Q: The target is Doc, the bacterial death on curing toxin: MPSIELHPDIYHEVSEAYRWYESKTTGLGEDFLNELESAFALIVELPDTWPVLSNSFRRYLLKRFPYGIIYKINKDQIFIVAVMHLSREPYYWRNRA
The starting design is a 65-residue minibinder: EDEKERIIKALLKAFLKIILILIKILKENDNGGDDKGEGNAEIAKALRAKKKEVKKRMRKIFKKQ

The two are predicted to dock like this:
Amino acid sequence: MPSIELHPDIYHEVSEAYRWYESKTTGLGEDFLNELESAFALIVELPDTWPVLSNSFRRYLLKRFPYGIIYKINKDQIFIVAVMHLSREPYYWRNRA
Amino acid sequence: EDEKERIIKALLKAFLKIILILIKILKENDNGGDDKGEGNAEIAKALRAKKKEVKKRMRKIFKKQ
């Protein structure tokens, strides 16, 4: 089973999303965090399941929120590169890997 | 406002660290790991309780009206 690590910039991205959704509806930011947790667990369990975007980067799409989790697999390590709002510039995270 | 933002960021960082640890524990158990299964269960229980507490604290900070 691969290990999982998060790029440091993800803390900011998740914080921005949480604050945005919680400011819109009490509890919605928590829903975002819960779905994010489920997504990380699925990525660790089934890392090859979701589509490759480019150069071994893969994207898991959240169900309820317009966000994608960008990750890559290096042998026994899963590196989470971004928690990306889908309206942002594609590949803005490309220098994180 | 800056203080609330700082506290939320700190609580969120703790939340993310907790879920990464929980995922690692599930990974170890799934691979038929060590005789430490009982210890991991107690750690997971404590971490789930802490995760719930962190979410509750974030909710309280955002409660304003």
């Amino acid at each position: 089973m691969p290990s999982i690590e998060l790029h440091p910039d993800i803390y900011h991205e998740v914080s921005e999303a949480y604050r945005w959704y919680e400011s819109k509806t009490t509890g919605l930011g928590e829903d975002f965090l819960n779905e994010l947790e489920s997504a990380f667990a699925l990525i660790v369990e089934l890392p090859d399941t979701w589509p490759v975007l480019s150069n071994s980067f893969r994207r898991y799409l959240l169900k309820r929120f317009p966000y994608g989790i960008i990750y890559k697999i290096n042998k026994d390590q899963i590196f989470i590169v971004a928690v990306m709002h889908l309206s942002r510039e594609p590949y803005y995270w490309r220098n994180r890997a | 406002e800056d203080e609330k933002e700082r506290i939320i960021k700190a609580l969120l960082k703790a939340f993310l660290k907790i879920i990464l640890i929980l995922i690692k524990i599930l990974k170890e158990n799934d691979n038929g790991g060590d005789d430490k299964g009982e210890g991991n269960a107690e750690i997971a229980k404590a971490l789930r309780a802490k995760k719930k507490e962190v979410k509750k604290r974030m909710r309280k900070i955002f409660k304003k009206q």
How does it sit?

A: All structures and binding outcomes here are computed, not measured. The binder's first helix lays Ile8, Leu12, Phe15, Leu16, Ile19, Leu20 and Ile23 along a largely hydrophobic strip running from the target's Tyr18 past Leu33 and Leu6 to Phe40 and Val44. Its second helix rests on Tyr18 and makes salt bridges to the target's Glu30 and Glu37.

Q: How does the binder mutant Glu5Asp/Lys24Val stack up against the starting design?

A: Ahead of it in predicted binding, so it becomes the parent. The shorter Asp5 keeps the salt bridge to the target's Arg19, and Val24, like the lysine, only grazes the target's Ile4. These similar contacts don't explain the gain.

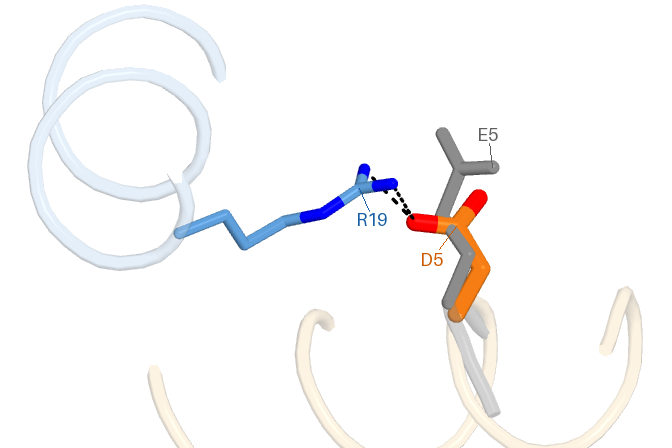
Glu5Asp beside Arg19, with the old side chain gray, the new one orange and target residues blue. Dashes in these pictures mark polar contacts in a single prediction; the text goes by what most predictions agree on, which may be fewer bonds.

Q: Which way does affinity move with Lys9Asn/Phe62Val?

A: Upward, by prediction, and both replacements carry forward. Lys9 hardly reached the target's Ser15 and Arg19, whereas Asn9 hydrogen-bonds to both. Removing a positive charge near that arginine may also help. On the second helix, Val62 still meets the target's Tyr18 and Glu22 but loses Arg19.

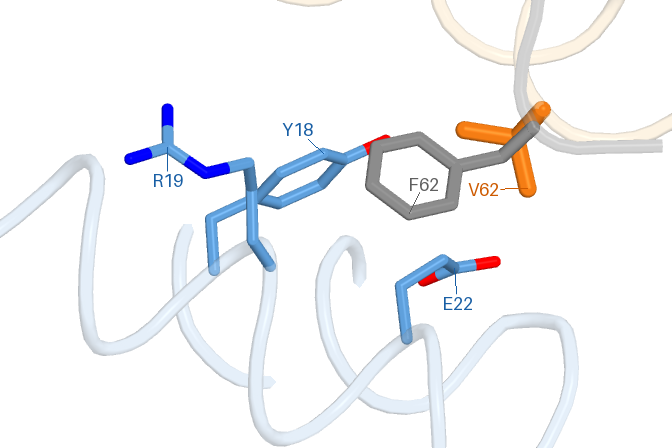
Phe62Val with the target's Tyr18, Arg19 and Glu22.

Q: Does Ile19Phe/Met58Ile hurt binding?

A: Yes, predicted binding falls sharply. The binder adopts a different pose, with position 19 leaving the target's Glu37 and Phe40 for Leu6. Ile58 makes no stable contact, where methionine lay against the target's Tyr18 and Leu33.

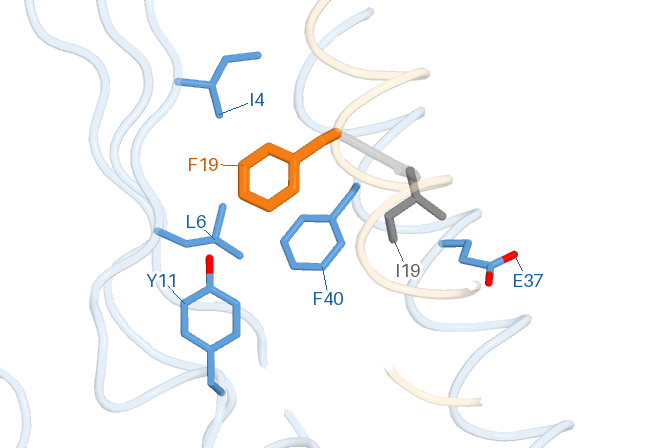
Ile19Phe with the target's Ile4, Leu6, Tyr11, Glu37 and Phe40.

Q: How does Ile19Met/Arg59Thr compare with the parent?

A: It is predicted to fall behind. Met19 keeps isoleucine's partners, the target's Glu37 and Phe40. Position 59 trades its salt bridge with the target's Glu30 for hydrogen bonds to Tyr18, while the binder's Ile8 and Leu12 lose that tyrosine. Either replacement could be responsible.

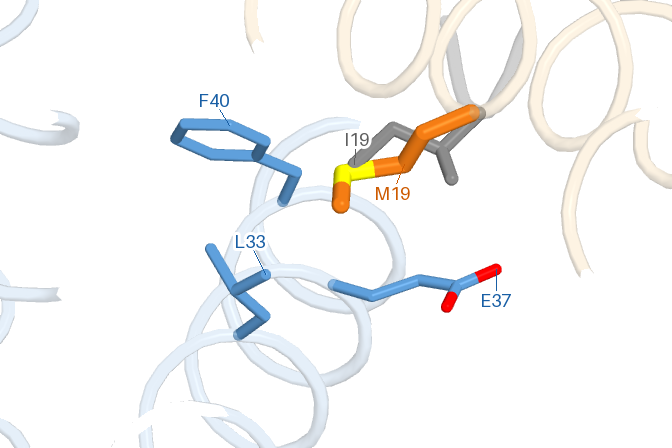
Ile19Met with the target's Leu33, Glu37 and Phe40.

Q: Where does Ile19His/Met58Ile take affinity?

A: Downward, in the model. His19 keeps both target neighbors and adds a hydrogen bond to the backbone of Glu37, but a polar ring may suit this spot less than isoleucine. Ile58 holds the target's Tyr18 without reaching Leu33.

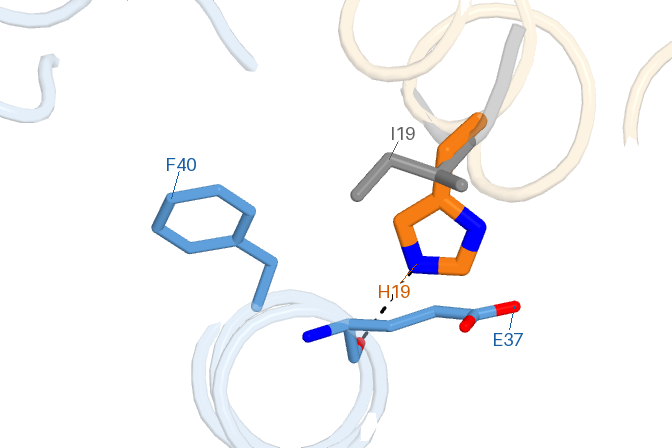
Ile19His with the target's Glu37 and Phe40.

Q: Is Leu16Val/Arg59Lys harmful to binding?

A: Yes, the predicted loss is large. Leu16 spans the target's Leu6, Tyr11 and Val14, while the shorter valine reaches only Tyr11. Lys59 preserves the salt bridge to the target's Glu30, so lost hydrophobic packing is a plausible cause, though it isn't isolated.

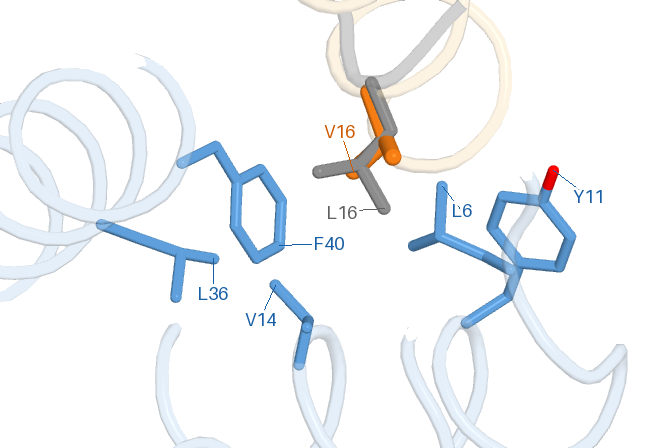
Leu16Val with the target's Leu6, Tyr11, Val14, Leu36 and Phe40.

Q: How does Leu20Asp/Lys63Leu measure up?

A: Far behind in predicted binding, with no reliable placement on the target. Lys63 had no lasting contact, but Leu20 sat against the target's Ile4, Leu6 and Phe40. Burying a carboxylate among those nonpolar groups would probably be costly.

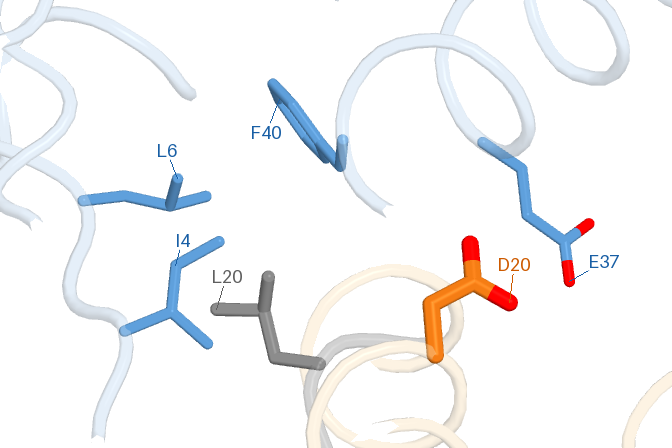
Leu20Asp, laid onto the parent's pose, with the target's Ile4, Leu6, Glu37 and Phe40.

Q: Which direction does affinity take with Glu1Ser/Asn9Glu?

A: Predicted affinity rises, making this the new parent. Neither residue at position 1 engages the target. Glu9 gives up asparagine's hydrogen bonds to the target's Ser15 and Arg19, instead lying along Tyr11, His12 and Ser15 and hydrogen-bonding to His12. Its longer reach may explain the gain, though Ser1 could contribute.

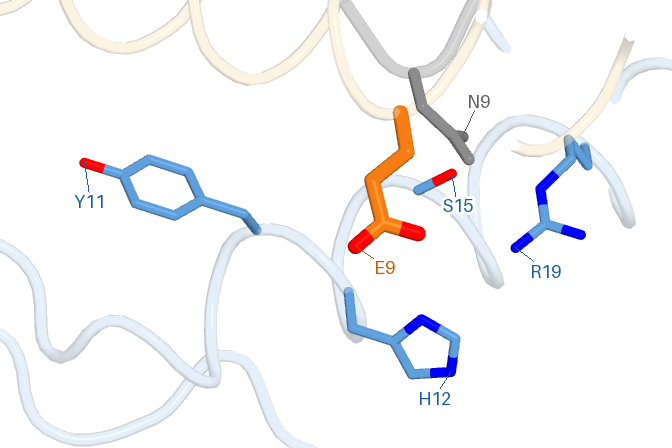
Asn9Glu with the target's Tyr11, His12, Ser15 and Arg19.

Q: Does binding suffer with Ile19Phe/Arg59Lys?

A: Yes, heavily, according to the prediction. Phe19 stays on the target's Glu37 and Phe40, and Lys59 still pairs with Glu30. However, the binder's Ile23 loses the target's Ala41, and its Leu12 loses Tyr18. The bulky ring may disturb the helix's seating, although Lys59 has now appeared in two large losses as well.

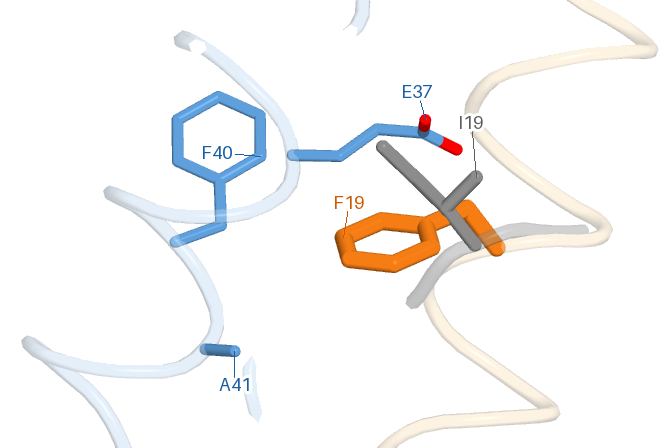
Ile19Phe with the target's Glu37, Phe40 and Ala41.

Q: How does Lys50Ala/Val62Phe fare against the parent?

A: Roughly level in predicted binding, so the parent stays. Position 50 makes no stable contact either way. Val62 only brushes the target's Tyr18 and Glu22 in this parent, while phenylalanine covers both, plus Arg19 and Ser23. That extra contact brings no evident benefit, hinting that the earlier gain with Val62 owed more to Asn9.

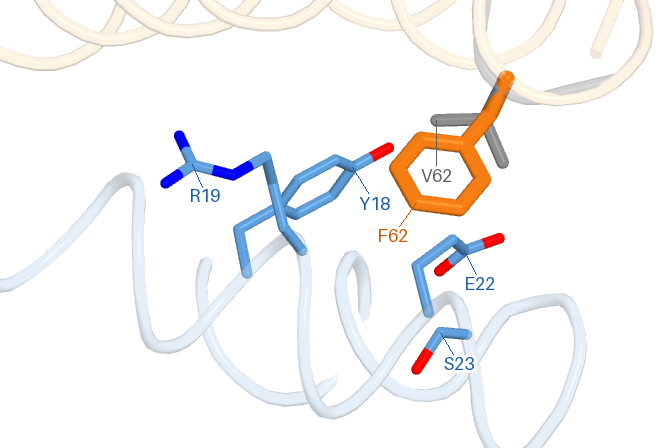
Val62Phe with the target's Tyr18, Arg19, Glu22 and Ser23.

Q: Which way does Lys13Gln/Lys17Gln shift affinity?

A: Predicted affinity stays put, and neither is kept. Gln13 rests on the target's Tyr11 as lysine did, and Gln17 turns a glancing contact with that tyrosine into a hydrogen bond. An exposed hydrogen bond may gain little over bonding to water.

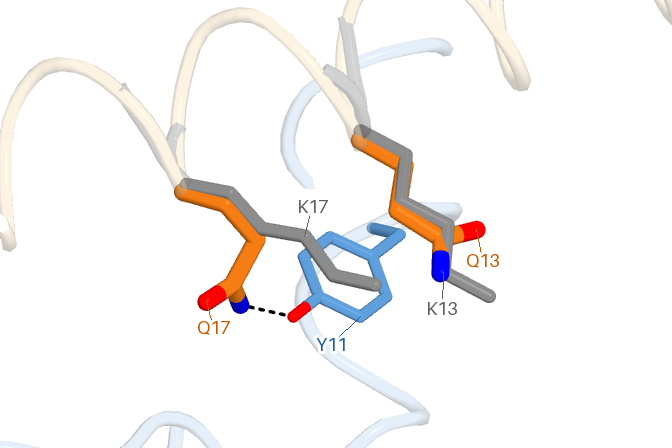
Lys13Gln and Lys17Gln beside the target's Tyr11.

Q: Does Ile19Phe/Leu20Ala weaken binding?

A: Yes, greatly, in the model. Ala20 scarcely reaches the target's Ile4 and Leu6 and loses Phe40, probably leaving a gap that leucine filled. Phe19 keeps the target's Glu37 and Phe40, but the binder's Ile23 again loses Ala41. Phe19 has now fared very poorly with three different partners, suggesting that it is a problem itself.

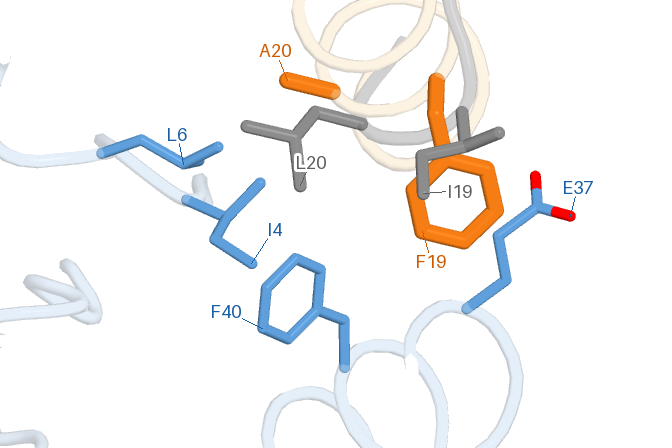
Ile19Phe and Leu20Ala with the target's Ile4, Leu6, Glu37 and Phe40.

Q: Where does Lys13Gln/Asp35Leu stand against the parent?

A: About even in predicted binding, and the parent is retained. Gln13 again preserves the contact with the target's Tyr11, so the positive charge seems dispensable. Position 35, on the second helix, engages the target with neither side chain.

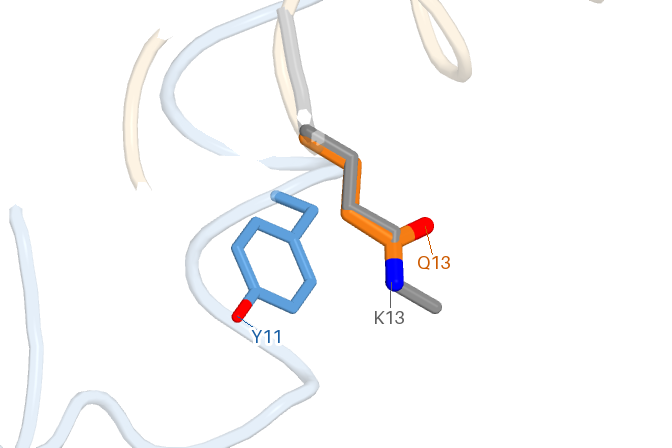
Lys13Gln beside the target's Tyr11.

Q: What happens to affinity with Ile8Arg/Ile23Ala?

A: Predicted affinity drops steeply, and no dependable pose emerges. Ile8 lay against the target's Tyr18 and Arg19, where another arginine could be repelled. Ile23 covered the target's Phe40, Ala41 and Val44, a patch alanine is probably too small to fill. Either could account for the loss.

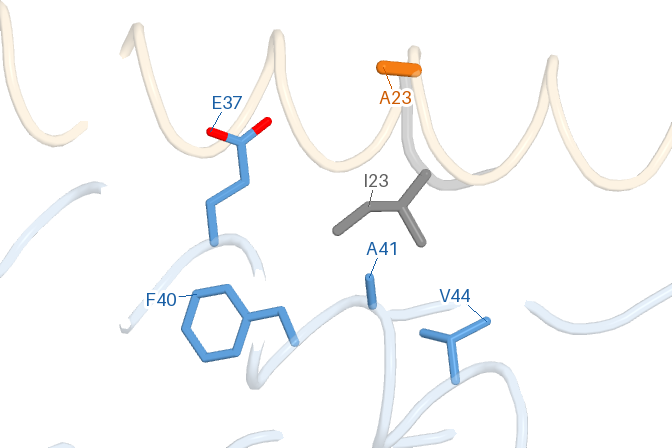
Ile23Ala, laid onto the parent's pose, with the target's Glu37, Phe40, Ala41 and Val44.

Q: Does Ile23Leu/Val62Phe set binding back?

A: Yes, it is predicted to bind less well. Leu23 keeps the target's Phe40 and Ala41 but misses Val44. The binder's Ile19 also loses Phe40, and its Lys27 loses a salt bridge to Glu45. Phe62 again spreads over the target's Tyr18, Arg19 and Glu22. Since that replacement was tolerated earlier, leucine's different branching is the likelier cause.

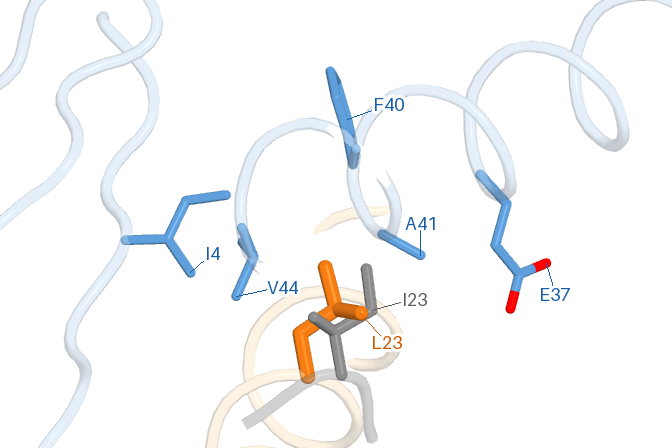
Ile23Leu with the target's Ile4, Glu37, Phe40, Ala41 and Val44.

Q: How does Phe15Met/Ile23Leu stack up against the parent?

A: Far behind it, by prediction, with no trustworthy pose from which to read new contacts. In the parent, Phe15 presses on the target's Leu33, and Ile23 on Phe40, Ala41 and Val44. Leu23 came with a smaller loss before, so exchanging the rigid ring for flexible methionine probably adds to the damage.

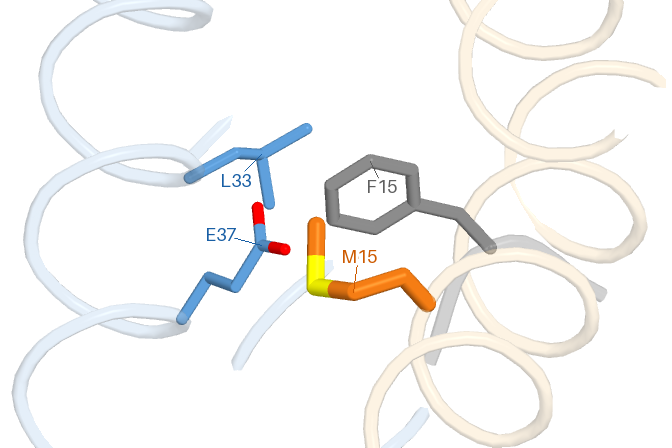
Phe15Met with the target's Leu33 and Glu37.

Q: Which design comes out best overall?

A: The current parent, which differs from the start by Glu1Ser/Glu5Asp/Lys9Glu/Lys24Val/Phe62Val. It is predicted to bind far better than the start, with a confidently modelled interface.
Its sequence is: SDEKDRIIEALLKAFLKIILILIVILKENDNGGDDKGEGNAEIAKALRAKKKEVKKRMRKIVKKQ

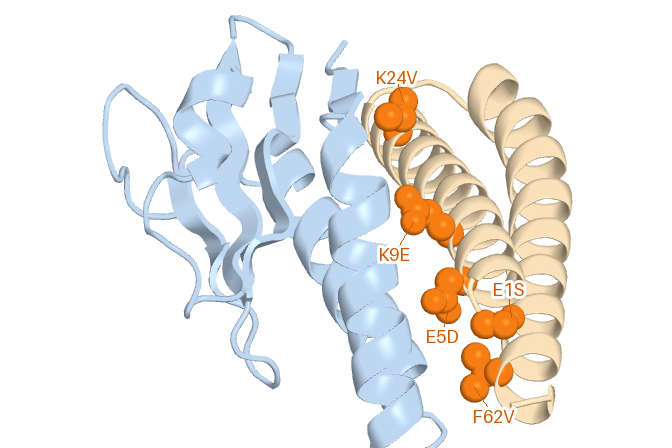
The final complex, with the target pale blue, the binder pale orange and side chains that differ from the start as orange spheres.

Q: What does this target want from a binder?

A: The predictions favor a helix with closely fitted hydrophobic side chains. On the binder, that means leucines at 16 and 20 for the target's Leu6 and its neighbors, isoleucines at 19 and 23 against Phe40, Phe15 on Leu33, and Ile8 and Leu12 beside Tyr18.

Around that core, they favor an acid at binder position 5 facing the target's Arg19, and glutamate at 9 reaching His12. The best design also keeps Met58 on the target's Tyr18, with Lys27, Lys51 and Arg59 paired to the target's Glu45, Glu37 and Glu30, respectively. Binder positions 13, 17, 35, 50 and 62 appear more forgiving.

Because replacements came in pairs, individual blame remains an inference. Still, the predictions argue against an aromatic ring at 19, smaller side chains at 16, 20 or 23, and charge at 8 or 20. Even leucine in place of Ile23 looks unfavorable, so shape seems to matter here alongside hydrophobicity.